# Antibody swaps against ribonuclease P protein

The target is the ribonuclease P protein component of Idiomarina loihiensis: MHKSISYGRELRLLTPSHFQTVFSNPPVKAVTAHVTMLATPNELGHPRIGVTVSKKRAKRAVDRNRIKRQIRETFRLRQHKIPAFDIVIIAKQGIVEQDNAALRDTLNYLWRKLAKRCEQYQSRS

The starting antibody Fv, numbered sequentially along each chain: VH: QVQLVQSGAEVKKPGSSVKVSCKASGYTFTKFYLSWVRQAPGQGLEWIGGINPKNGDTNYNAKFQGRVTITVDKSTTTAYMELSSLRSEDTAVYFCARLFLVGTGVLIMVWGQGTTVTVSS VL: DIQMTQSPSSLSASVGDRVTITCKASQSIYTYLAWYQQKPGKAPKFLIYAADLEGSGVPDRFSGSGSGTDFTLTISSLQPEDFATYFCQQYYTSPLTFGQGTKLEIK

All structures and binding changes here come from computation, not experiment.

## Heavy L101Y, light A50R and E54W

What do three larger side chains do in CDR-H3 and CDR-L2?

Result: The mutant is predicted to bind far worse. Originally, heavy Leu101 hydrogen-bonds backbone to backbone with target Ala84, light Ala50 rests against target Lys81, and light Glu54 forms salt bridges with target Arg112 and Lys116. No reliable pose emerges, but trading negative charge for positive beside this basic patch plausibly hurts.

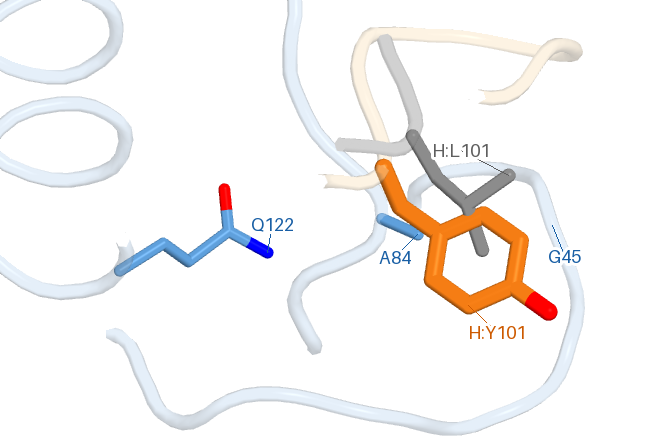
Heavy L101Y, old side chain gray and new orange, with target Gly45, Ala84 and Gln122 in blue. In every panel, a dashed line is a polar contact in that particular model; the description keeps to bonds found in a majority of the models.

## Heavy V102L, light Y32N and S56L

How do swaps across CDR-H3, CDR-L1 and CDR-L2 fare?

Result: They are computed to be strongly unfavorable. Beforehand, heavy Val102 meets target Lys81, light Tyr32 meets target Lys3 and His80, and light Ser56 meets target Glu119 and Gln120. The mutant's placement is uncertain, and no single swap can be blamed.

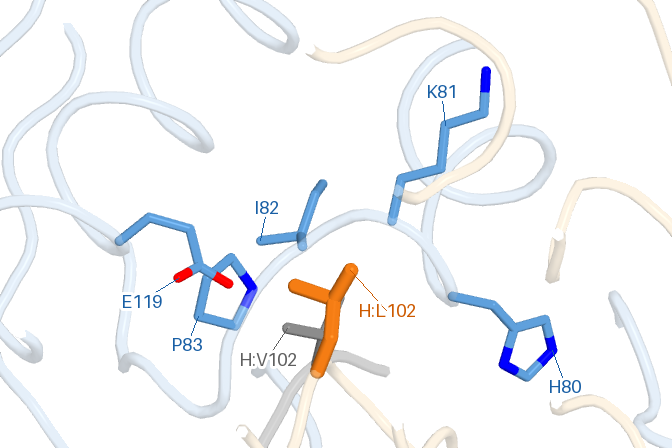
Heavy V102L with target Lys81, Ile82 and Pro83.

## Heavy Y27Q and light G55A

What if CDR-H1 loses a ring and CDR-L2 gains a methyl?

Result: Predicted binding is far better, making this the running best. Heavy position 27 stops grazing target Ser125, while light position 55 still only brushes target Glu119. Heavy Val2 and Met109 gain packing against target Ser125 and Gln122, respectively, and heavy Thr104 loses contacts. Neither swap's share is isolated.

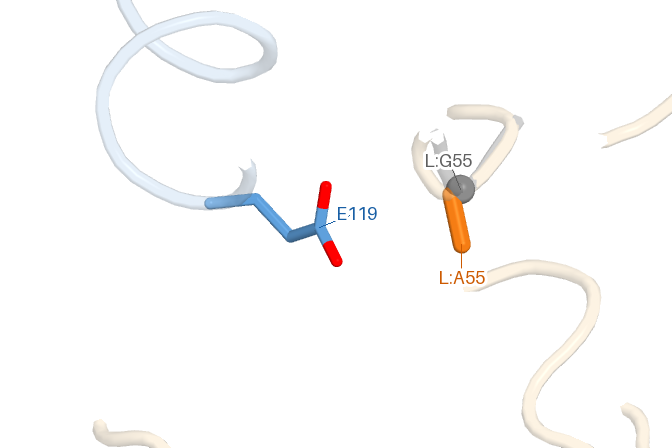
Light G55A with target Glu119.

## Light Y30S

What does serine do in this CDR-L1 position?

Result: The swap is computed to be very unfavorable. Tyrosine lies against target Lys3 and His80 and hydrogen-bonds to the former's backbone. Serine hardly reaches target His80, and that loosened contact may be the cost.

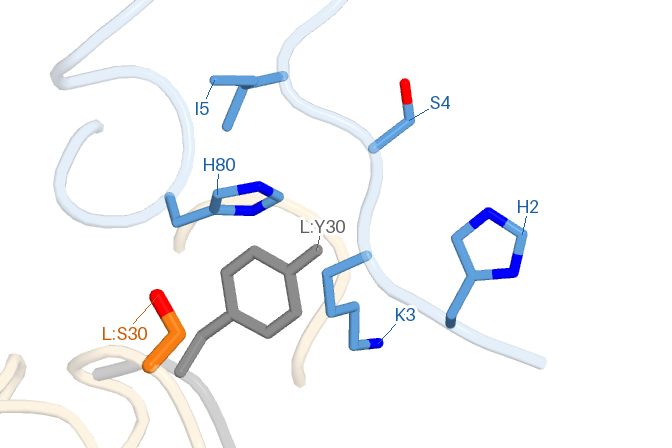
Light Y30S with target Lys3 and His80.

## Heavy F100L

How does leucine compare with phenylalanine in CDR-H3?

Result: This mutant is predicted to bind much worse. The ring nestles among target Pro83, Glu119 and Gln122, and with leucine the complex cannot be confidently modelled. A smaller, branched side chain probably fills that space poorly.

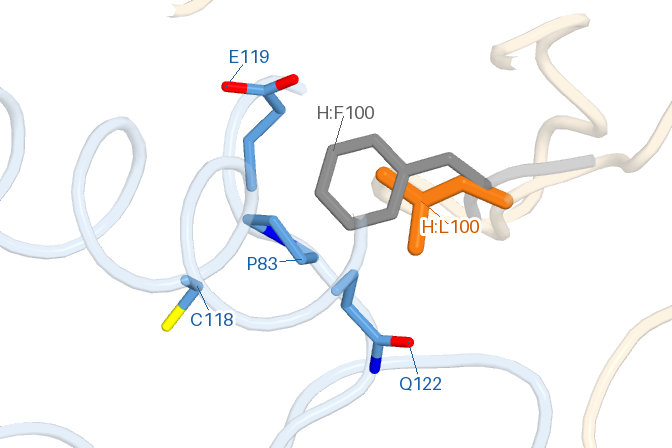
Heavy F100L with target Pro83, Glu119 and Gln122.

## Light A55H

What follows when histidine enters CDR-L2?

Result: The change is computed to be unfavorable. Where alanine only brushes target Glu119, histidine presses against it and hydrogen-bonds to it. However, light Ser56 loses its hydrogen bonds to that glutamate, suggesting a poor exchange.

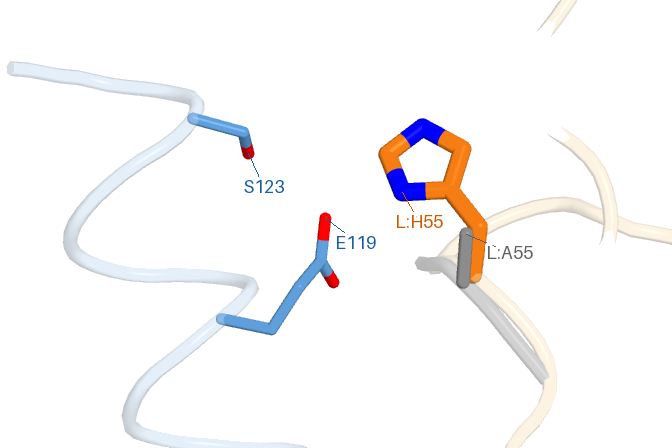
Light A55H with target Glu119 and Ser123.

## Heavy M109R

What does a positive charge do late in CDR-H3?

Result: Binding is predicted to be worse. Methionine touches target Glu119, Gln122 and Ser123. Arginine leaves the glutamine but adds a salt bridge to the glutamate and a hydrogen bond to the serine. Stripping water from its bulky charged group may cost more than these return.

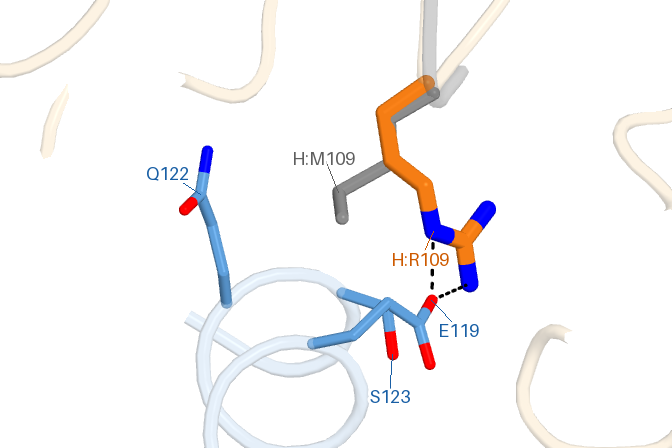
Heavy M109R with target Glu119, Gln122 and Ser123.

## Heavy V102S and M109H, light T31E

How do more polar residues fare in CDR-H3 and CDR-L1?

Result: Together they are computed to be highly unfavorable. In the running best, heavy Val102 and light Thr31 contact target Lys81, while heavy Met109 lies along the target's last helix. Lost nonpolar packing could matter, but no dependable pose is available to check.

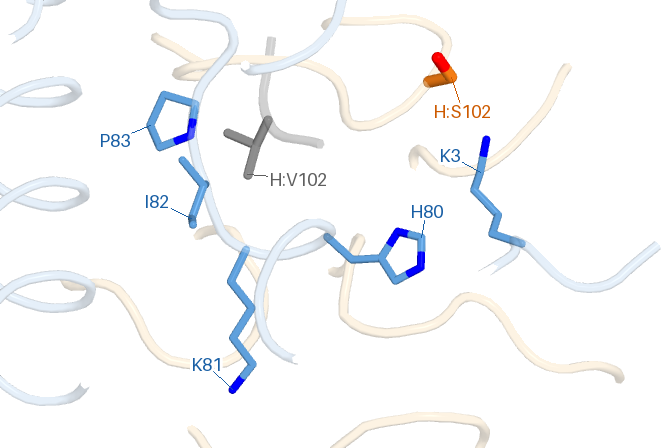
Heavy V102S, laid onto the earlier design's pose, with target His80, Lys81 and Pro83.

## Light Y30N

And asparagine at this CDR-L1 position?

Result: The mutant is predicted to bind better and becomes the running best. Asparagine gives up tyrosine's contacts with target Lys3 but, unlike serine, stays against target His80. The light Tyr92 backbone also gains a hydrogen bond to target Lys3. Reaching the histidine seems to matter more than having a ring.

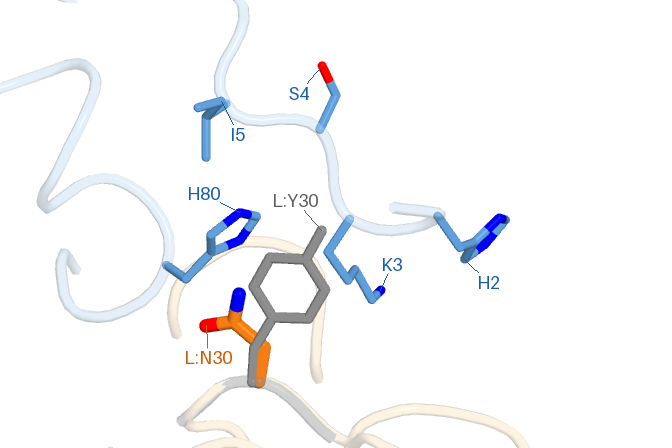
Light Y30N with target Lys3 and His80.

## Light A50Y

What happens with a ring at the start of CDR-L2?

Result: Predicted binding is far worse. Alanine sits against target Lys81, whereas the tyrosine mutant finds no convincing pose. Crowding is a reasonable inference, consistent with the earlier mutant carrying arginine here.

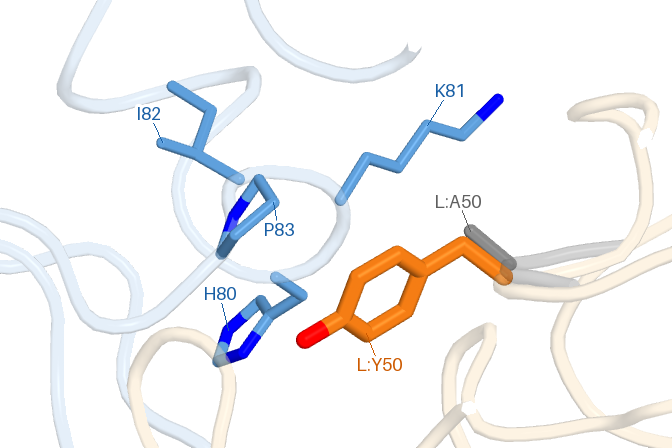
Light A50Y, laid onto the earlier design's pose, with target His80 and Lys81.

## Heavy Q27Y, Y33L and V106A

What if tyrosine returns to CDR-H1 while side chains there and in CDR-H3 shrink?

Result: The combination is computed to be favorable and becomes the running best. Heavy Tyr27 again grazes target Ser125; the other two positions make no lasting contact before or after. Heavy Val102 gains packing against target Pro83, while heavy Leu101 loses it against target Gly45 and Ala84. These shifts do not clearly explain the gain.

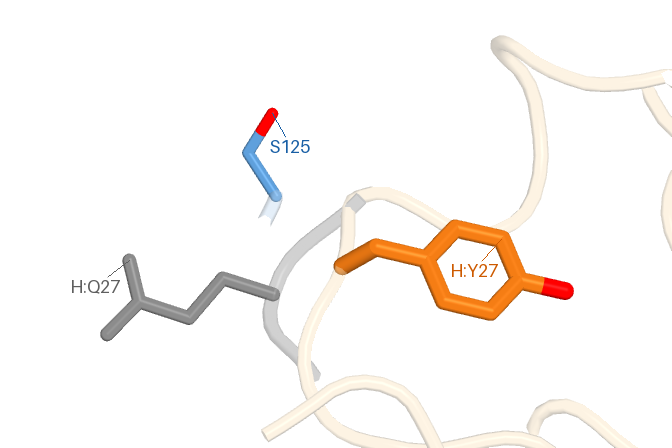
Heavy Q27Y with target Ser125.

## Heavy L101Y and light S56G

What comes of enlarging a CDR-H3 residue while trimming CDR-L2?

Result: Predicted binding is about the same, so the running best stays. Heavy Tyr101 adds packing against target Gly45, and light Gly56 loses serine's contact with target Gln120. Their backbone hydrogen bonds to target Ala84 and Glu119 survive, which may explain the tolerance.

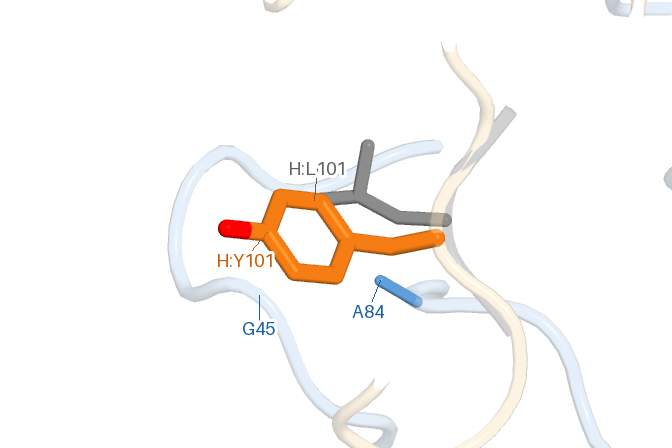
Heavy L101Y with target Gly45 and Ala84.

## Heavy Y27G

What if this CDR-H1 side chain goes altogether?

Result: The swap is computed to be roughly neutral and is not kept. Tyrosine skims target Ser125, and glycine skims target Arg124 and Ser125. Other contacts shift both ways, and the ring appears dispensable.

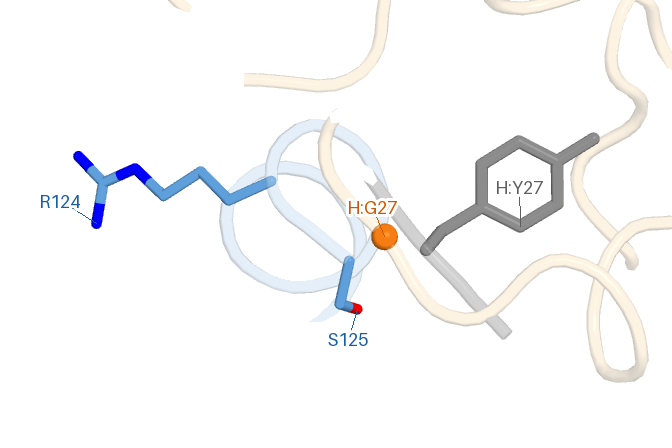
Heavy Y27G with target Arg124 and Ser125.

## Heavy L101I and light S56R

How about isoleucine in CDR-H3 with arginine in CDR-L2?

Result: This mutant is predicted to bind far worse. Both positions lose stable contact, including their backbone hydrogen bonds to target Ala84 and Glu119. Isoleucine's branching near the backbone or arginine's bulk and charge could be responsible.

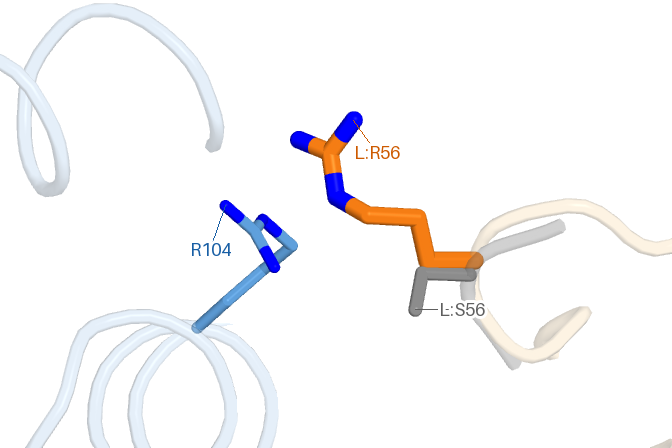
Light S56R, with the old binder laid onto the new pose, and target Arg104.

## Heavy M109Q

What does a neutral amide do late in CDR-H3?

Result: Computed binding is essentially unchanged, and methionine stays. Glutamine keeps touching target Ser123 and replaces packing against target Glu119 and Gln122 with hydrogen bonds to the glutamate, apparently an even trade.

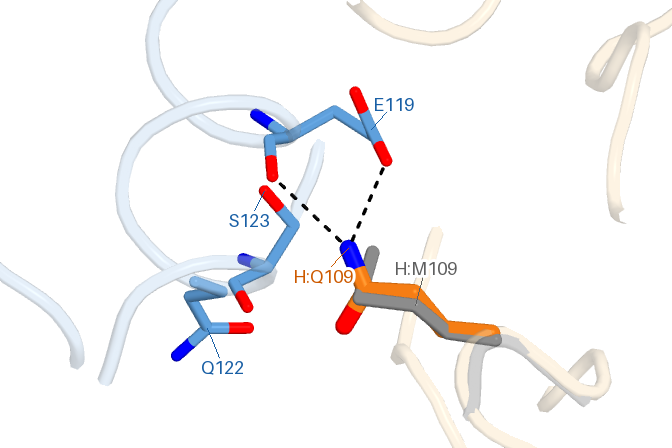
Heavy M109Q with target Glu119, Gln122 and Ser123.

## What this target wants

The overall best carries heavy Y33L and V106A with light Y30N and G55A, and is predicted to bind far better than the start: VH: QVQLVQSGAEVKKPGSSVKVSCKASGYTFTKFLLSWVRQAPGQGLEWIGGINPKNGDTNYNAKFQGRVTITVDKSTTTAYMELSSLRSEDTAVYFCARLFLVGTGALIMVWGQGTTVTVSS VL: DIQMTQSPSSLSASVGDRVTITCKASQSINTYLAWYQQKPGKAPKFLIYAADLEASGVPDRFSGSGSGTDFTLTISSLQPEDFATYFCQQYYTSPLTFGQGTKLEIK

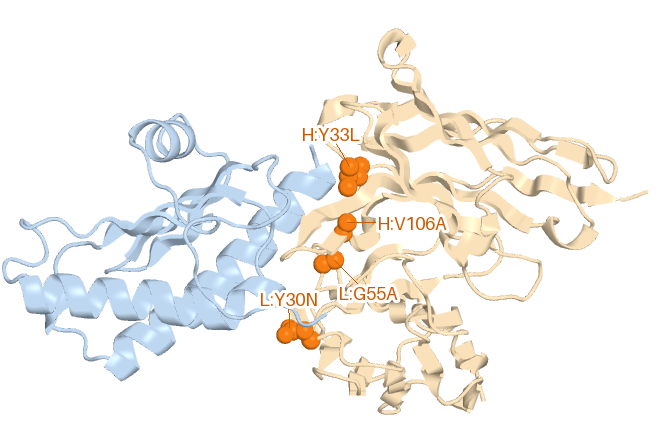
The final complex, target pale blue and binder pale orange, with side chains that differ from the start as orange spheres.

In the heavy chain, the predictions favor an aromatic Phe100 against target Pro83, Glu119 and Gln122, with nonpolar Val102 beside target Lys81 and Pro83. The backbones of heavy positions 101 and 103 pair with target Ala84 and Ile82. Heavy position 109 suits a flexible, uncharged methionine or glutamine.

In the light chain, they favor Asn30 against target His80 and small alanines at positions 50 and 55. The best model also keeps aromatic light Tyr32 on target Lys3 and His80, and acidic light Asp52 and Glu54 facing target Lys81, Arg112 and Lys116.

The predictions argue against leucine at heavy 100, arginine at heavy 109, serine at light 30, bulk at light 50, and swaps that displace the backbone hydrogen bonds of heavy 101 or light 56, even when a new contact appears nearby.